Student: The target is a bacterial Activator of Hsp90 ATPase homologue 1/2-like C-terminal domain-containing protein, possibly just one domain of it: MDELKITTEFDVPPEQVYKAWLSSKLHSEMTGVACEISGKVGGKFRAGDGYIEGVTVELEPNRRIVQKWRSKDFPADAPDSTVEILLFPIDDDGCLFQLFHTGLPAGDGDDYLEGWEEHYLEPMREFFGEFEY

The starting design is a nanobody: EVQLVESGGGLVQAGGSLGLSCSASGLSVSRNGSGWYRQAPGKQREFVARIVRYGEIEYADTVKGRFTISRDNAKNTVYLQMNSLKPEDTAVYYCSSVSGGMYIYWGQGTLVTVSS

Predicted complex (target, then binder):
């Protein structure tokens, strides 16, 4: 099993990050990949025509999101991984964003870290930066 | 920059065969999943075949036994061999590749026309 941790900051409050992560419309806009997300505990989500699938297993409003997460690029017999997102307010209008992705296939952690950085964090910084005045 | 360039499309008679290629640059087909989709006029794009990172292969039911996906890691190319073609296989065929296990890139498409 492999794992990764990402820590970064966004120039919007945690509520906006939380809402965007769990919204089909906003998540799709910020990543450029079509996403279908039921933003409720027990709700399923899909991205990239089902290439990514999962289920939301825990929510703490504006603070924490826990999702089981699987790519078709996992080995067939690999268990689903876990993505945990923590959000903390910083300064007047900012958010400390932490993402823990655990239970990844052994040896694949760096590939997924690059994926998160390139396809989520970079677009998210642009998305939330455009949201600022 | 990731680019996927399909080739090999054309006109073929029903019952014939045709091979498609997808040349990738900017990502490695050996480390990333790849696939083929198709879109017939007036229809939604539909899945045809994929080969994922660890080599598992999946086909749409409508093409099983007739189509074969493969990849050549040395040439960074994905192939779709289409046999026993039918007029209903007429479509624009798109190559896809997945980056980082999560992001899908698309090619421009190549037209396959199967005449009766």
């Amino acid at each position: 099993m492999d794992e990764l941790k990402i820590t970064t900051e966004f120039d919007v409050p945690p509520e906006q990050v939380y809402k965007a992560w769990l919204s089909s419309k906003l998540h799709s806009e910020m990543t450029g990949v079509a996403c279908e997300i039921s933003g409720k505990v027990g709700g399923k989500f899909r991205a990239g025509d089902g290439y990514i699938e999962g289920v939301t297993v825990e929510l703490e409003p504006n603070r924490r999101i826990v999702q089981k997460w699987r790519s078709k690029d996992f080995p067939a017999d690999a268990p689903d991984s876990t993505v945990e997102i923590l959000l903390f307010p910083i300064d007047d209008d900012g958010c400390l964003f932490q993402l823990f992705h655990t239970g990844l296939p052994a040896g694949d952690g760096d590939d997924y870290l690059e994926g998160w950085e390139e396809h989520y964090l970079e677009p998210m910084r642009e998305f939330f930066g455009e949201f600022e005045y | 920059e990731v680019q996927l360039v399909e080739s090999g499309g054309g006109l073929v008679q029903a019952g014939g065969s045709l091979g498609l290629s997808c040349s990738a640059s900017g990502l490695s087909v050996s480390r990333n999943g790849s696939g083929w989709y198709r879109q017939a006029p007036g229809k939604q794009r539909e899945f045809v075949a994929r080969i994922v990172r660890y080599g598992e292969i999946e086909y749409a039911d409508t093409v099983k036994g007739r189509f074969t996906i493969s990849r050549d890691n040395a040439k960074n190319t994905v192939y779709l061999q289409m046999n026993s073609l039918k007029p209903e296989d007429t479509a624009v065929y798109y190559c896809s590749s997945v980056s980082g296990g999560m992001y899908i890139y698309w090619g421009q498409g190549t037209l396959v026309t199967v005449s009766s």

How does it sit on the target?

Tutor: Every structure and outcome here is predicted by a model, not measured. Residues are numbered sequentially along each chain, without an antibody scheme.

The binder's CDR2 lies against the target's Lys72 to Pro75 loop and reaches the acidic Asp108 and Asp111 on a helix. In CDR3, Met102 nestles among target residues including Trp69, Trp116 and Tyr120, while Ser99 and Tyr103 meet the target's His119. Framework Tyr37 hydrogen-bonds to target Asp49.

Student: What happens with R53Y and S99D together?

Tutor: Binder Arg53, in CDR2, forms salt bridges with target Asp108 and Asp111 and a backbone hydrogen bond to Asp73. Ser99 hydrogen-bonds to target His119. The variant ranks far worse, and the model cannot place it with confidence. Removing a positive charge and adding a negative one probably suits this acidic surface badly, though neither mutation can be blamed alone.

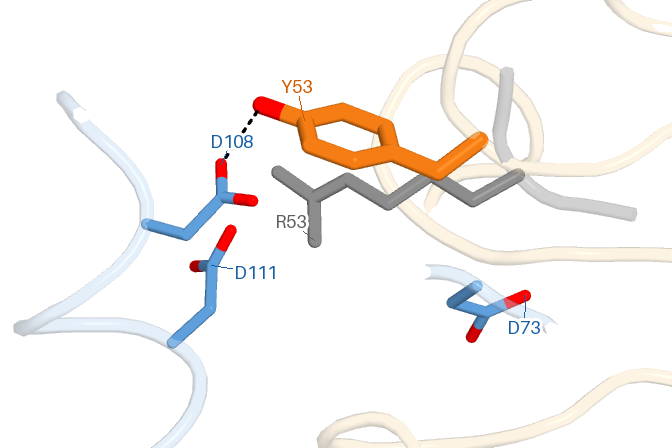
R53Y beside target Asp73, Asp108 and Asp111, with the old side chain gray, the new one orange and target residues blue. The close-ups each come from a single predicted structure, whose polar contacts are dashed; only those that persist from model to model count as bonds in the text.

Student: And Y54Q, next door in CDR2?

Tutor: Tyr54 rests against target Pro75 and hydrogen-bonds to Asp108. Computed binding goes down. Glutamine still touches Pro75 but loses the hydrogen bond, perhaps because it cannot reach as far as tyrosine's hydroxyl.

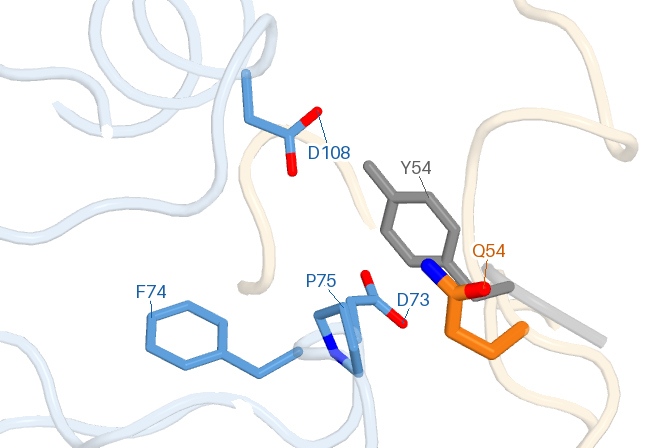
Y54Q with target Asp73, Phe74, Pro75 and Asp108.

Student: What about R53K?

Tutor: This again replaces the arginine that engages target Asp73, Asp108 and Asp111. Computed binding is essentially unchanged, and the starting design remains the parent sequence. Lysine reproduces the salt bridges and the Asp73 contacts, suggesting that a positive charge on a long side chain is what counts here.

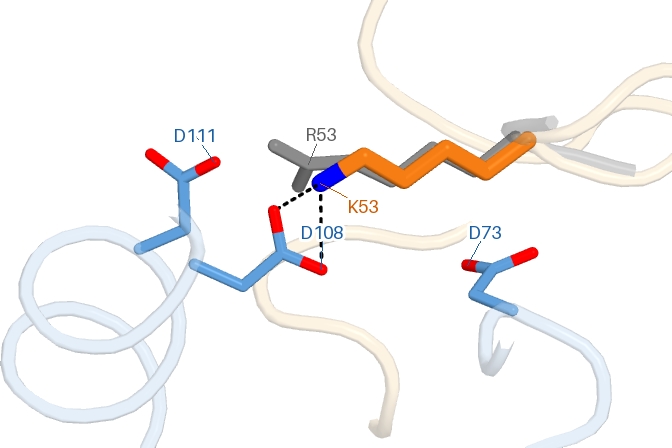
R53K with target Asp73, Asp108 and Asp111.

Student: Suppose R31K is paired with R53N.

Tutor: Arg31, in CDR1, forms a salt bridge with target Asp111, a partner it shares with Arg53. This variant is a much poorer predicted binder. Lys31 makes no lasting contact, and Asn53 only leans on target Asp73. The vanished salt bridges are the likely cause, but this pair does not show how much each mutation costs.

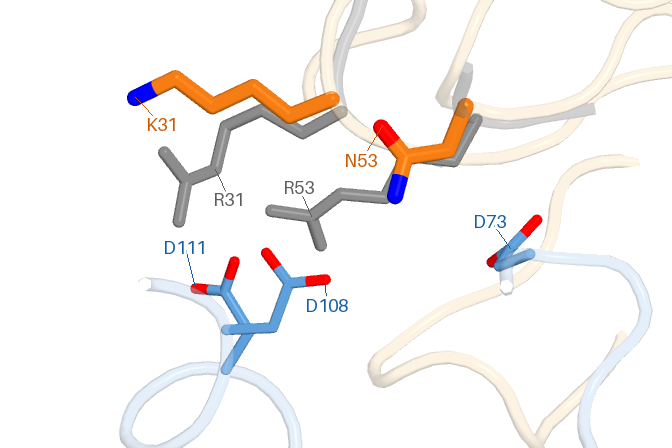
R53N and R31K with target Asp73, Asp108 and Asp111.

Student: How does V52N fare?

Tutor: Val52, in CDR2, sits against target Lys72. The mutation is computed to be favorable and enters the parent sequence. Asn52 hydrogen-bonds to the backbone of target Lys72 and Phe74 and touches Asp73. An amide can pair with exposed loop backbone as valine cannot, which plausibly explains the gain. Elsewhere, binder Glu56 now touches target Pro75 and bonds to the Ala76 backbone, and binder Ile104 meets target Tyr51.

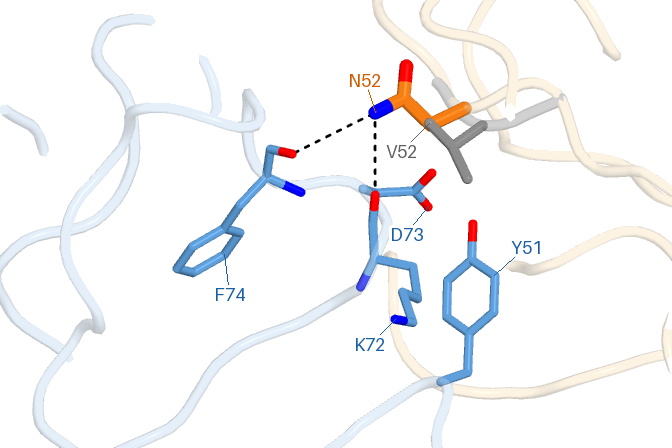
V52N with target Tyr51, Lys72, Asp73 and Phe74.

Student: With Asn52 in place, what does Y54F do?

Tutor: In this parent sequence, Tyr54 lies against target Asp73 and Pro75 and still hydrogen-bonds to Asp108. The modelled interaction gets much weaker, with no reliable placement of the binder. Phenylalanine lacks only the hydroxyl, so the bond to Asp108 appears important.

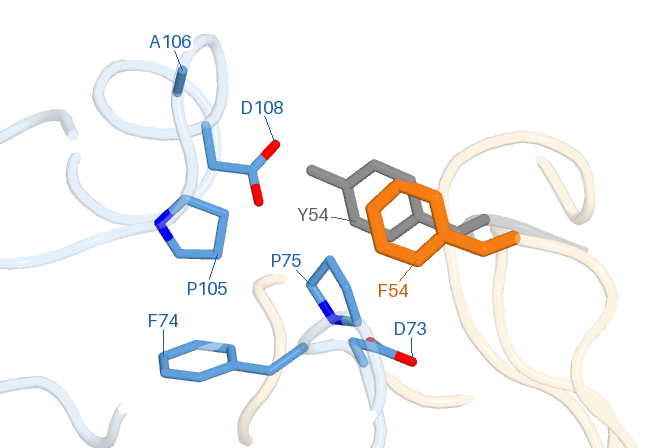
Y54F with target Asp73, Phe74, Pro75, Pro105, Ala106 and Asp108.

Student: And Y54T?

Tutor: Threonine replaces the same tyrosine spanning target Asp73, Pro75 and Asp108. It ranks far worse than the parent sequence. Only the Pro75 contact survives. Threonine has a hydroxyl, but probably on too short a side chain. Tyrosine seems to work by combining a ring for packing with a polar tip that reaches Asp108.

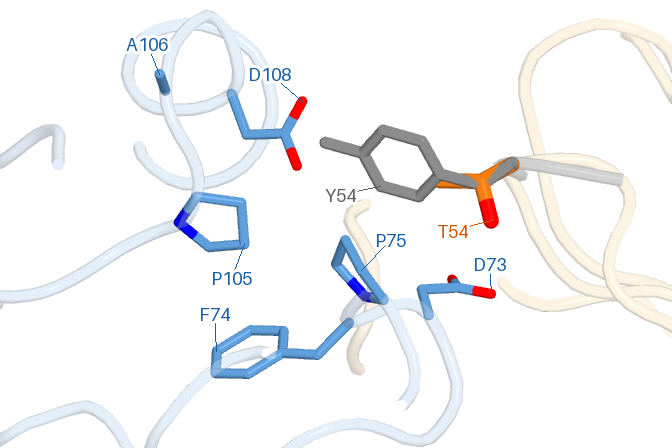
Y54T with target Asp73, Phe74, Pro75, Pro105, Ala106 and Asp108.

Student: What about G100N in CDR3?

Tutor: Gly100 only grazes target Asp111, Tyr112 and Gly115. Computed binding goes up, so Asn100 joins Asn52 in the parent sequence. The asparagine hydrogen-bonds to target His119 and to both the side chain and backbone of Asp111, and it fits against Gly115. It seems to fill unused space along the helical surface with suitable polar groups, although binder Ser99 no longer packs against His119.

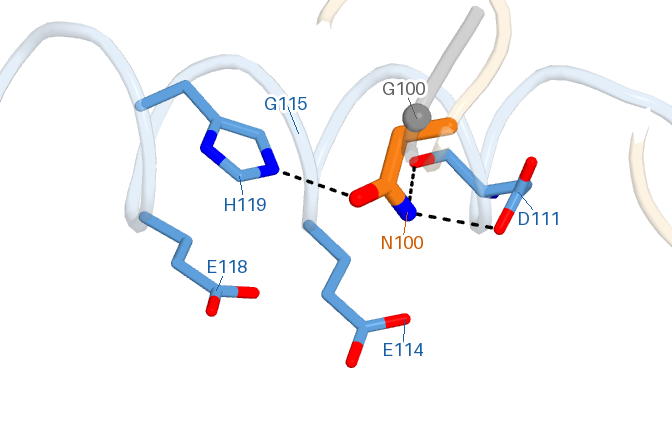
G100N with target Asp111, Glu114, Gly115, Glu118 and His119.

Student: How does E58I compare?

Tutor: Glu58, in CDR2, has just a glancing contact with target Lys72. The mutation is computed to be strongly unfavorable. Ile58 finds no stable partner on the target, and binder Asn100 loses its hydrogen bond to target His119. Glutamate might offset the positive charges of binder Arg50 and target Lys72, which lie close together, but the direct contacts do not explain so large a drop.

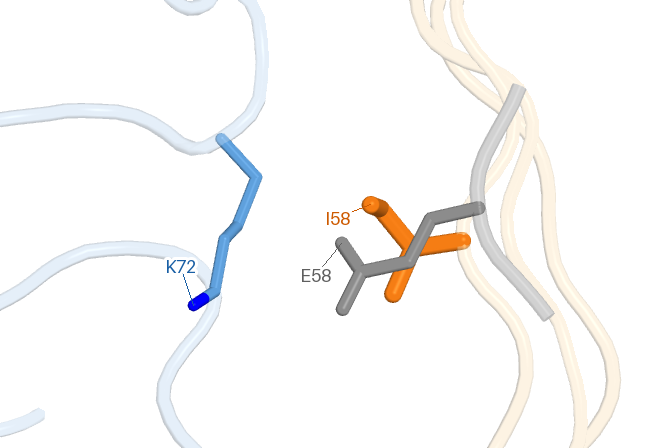
E58I with target Lys72.

Student: What does R53N do by itself?

Tutor: Arg53 now forms salt bridges with target Asp73 as well as Asp108 and Asp111, and retains its backbone hydrogen bond. Computed binding goes down sharply. Asn53 merely rests against Asp73. This isolates the mutation and, since lysine was tolerated earlier, supports the idea that the acidic cluster needs a long, positive partner.

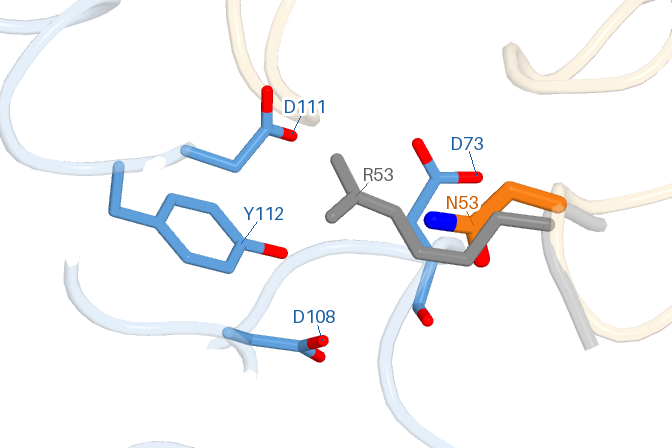
R53N with target Asp73, Asp108, Asp111 and Tyr112.

Student: And R31K together with Y103R?

Tutor: In the current parent sequence, Arg31 has no persistent target contact, while Tyr103 in CDR3 lies against target Val33 and His119. The variant is a better predicted binder, and both mutations are carried forward. Lys31 also lacks a steady partner, Arg103 keeps the tyrosine's contacts, and binder Arg53 gains packing against target Tyr112. Extra positive charge may suit this acidic target, but the contacts offer no clear explanation, and neither mutation can take the credit alone.

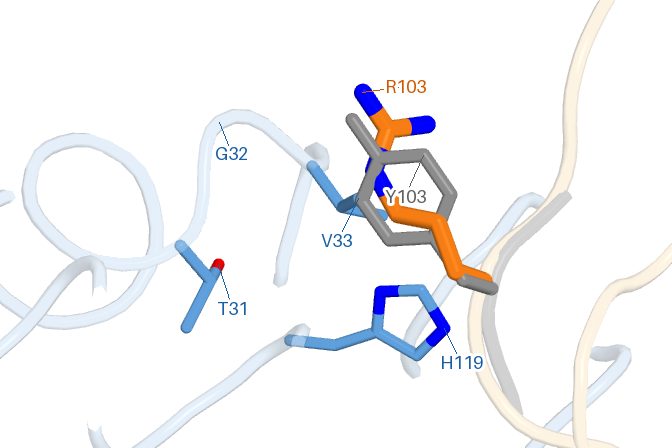
Y103R with target Thr31, Gly32, Val33 and His119.

Student: What happens with G101N?

Tutor: Gly101, in CDR3, makes a backbone hydrogen bond to target Ser71. The modelled interaction gets far weaker. Asn101 touches target Tyr112 instead. Binder Arg53 loses its contact with that tyrosine and its salt bridge to Asp73, and binder Arg50 leaves target Tyr51. There is probably little room for a side chain here, so adding one disturbs the neighbours.

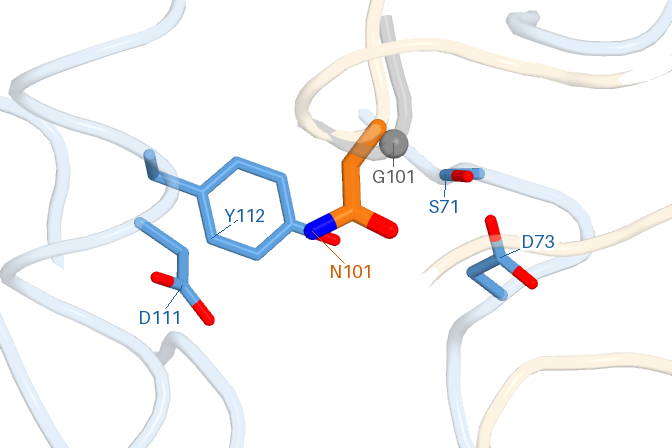
G101N with target Ser71, Asp73, Asp111 and Tyr112.

Student: How about N100P?

Tutor: Asn100 hydrogen-bonds to target Asp111 and His119 and lies against Gly115. With proline, the variant ranks far worse. The binder sits differently, with Pro100 against target Tyr51. Proline cannot donate hydrogen bonds and restricts the backbone, and either property could undo the earlier fit.

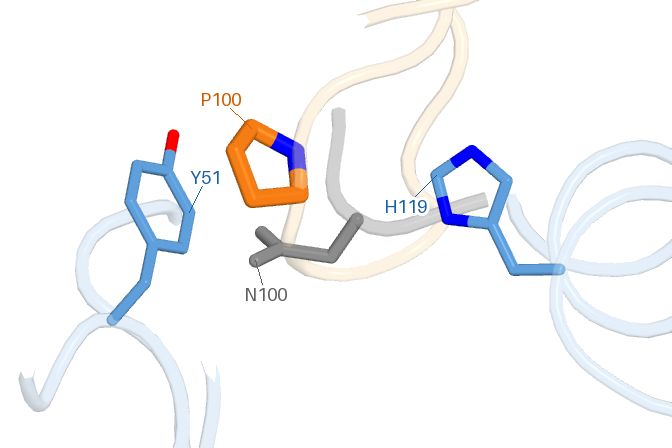
N100P with target Tyr51 and His119, the old binder laid onto the new pose.

Student: What if R53Q and N100S come together?

Tutor: Arg53 holds the target's aspartate cluster and touches Tyr112, while Asn100 links target Asp111 and His119. The result is a far poorer predicted binder. It adopts another pose, where Gln53 just brushes target Glu118 and His119 and Ser100 meets Tyr51. Losing both sets of polar contacts probably lets it shift, though their shares cannot be separated here.

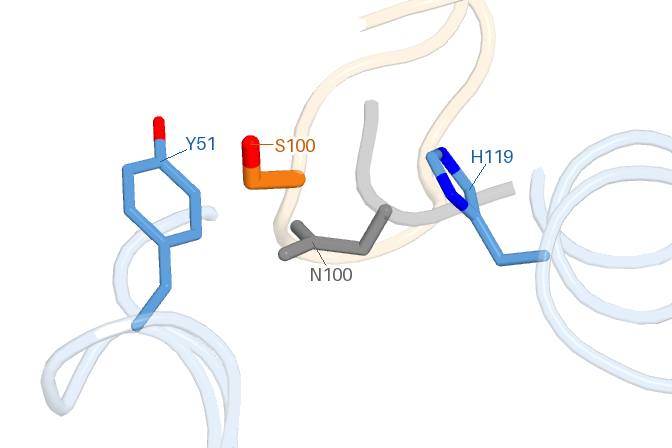
N100S with target Tyr51 and His119, the old binder overlaid on the new pose.

Student: And N100G, which restores the starting residue?

Tutor: It replaces the amide that bonds to target Asp111 and His119. Computed binding goes down steeply against the parent sequence. Gly100 only skims target Tyr51, Ile52 and His119. Binder Met102 gains contact with target Ile52, but Arg50 loses target Tyr51, and Arg53 loses its hydrogen bond and salt bridge to target Asp73. Asn100 thus seems to help seat CDR2 as well as its own loop.

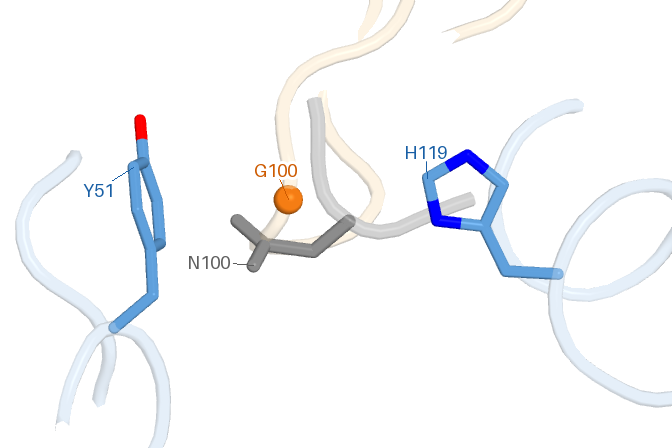
N100G with target Tyr51 and His119, the old binder superimposed on the new pose.

Student: Which design comes out best overall?

Tutor: The one carrying R31K, V52N, G100N and Y103R. It ranks far better than the start, and its interface is predicted with confidence. Its sequence is: EVQLVESGGGLVQAGGSLGLSCSASGLSVSKNGSGWYRQAPGKQREFVARINRYGEIEYADTVKGRFTISRDNAKNTVYLQMNSLKPEDTAVYYCSSVSNGMRIYWGQGTLVTVSS

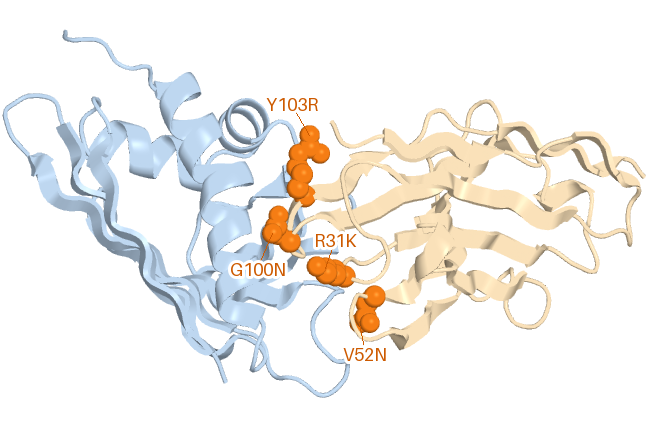
The whole final complex, with the target pale blue, the binder pale orange and side chains that differ from the start as orange spheres.

Student: So what does this target want from a binder?

Tutor: In CDR2, the predictions favor a long, positive side chain at 53, arginine or lysine, facing target Asp73, Asp108 and Asp111. They favor asparagine at 52 to bond with the target's loop backbone, and tyrosine at 54 to cover Pro75 while reaching Asp108.

In CDR3, they favor asparagine at 100 between target Asp111 and His119, and glycine at 101 beside target Ser71. Met102 occupies the target's aromatic pocket, though no variant tests it. Arg103 and Lys31 are supported only as a pair.

The predictions argue against neutralizing position 53, shortening Tyr54 or removing its hydroxyl, giving up the amide at 100, or adding bulk at 101. They also favor keeping Glu58 over isoleucine, even though it makes so little direct contact.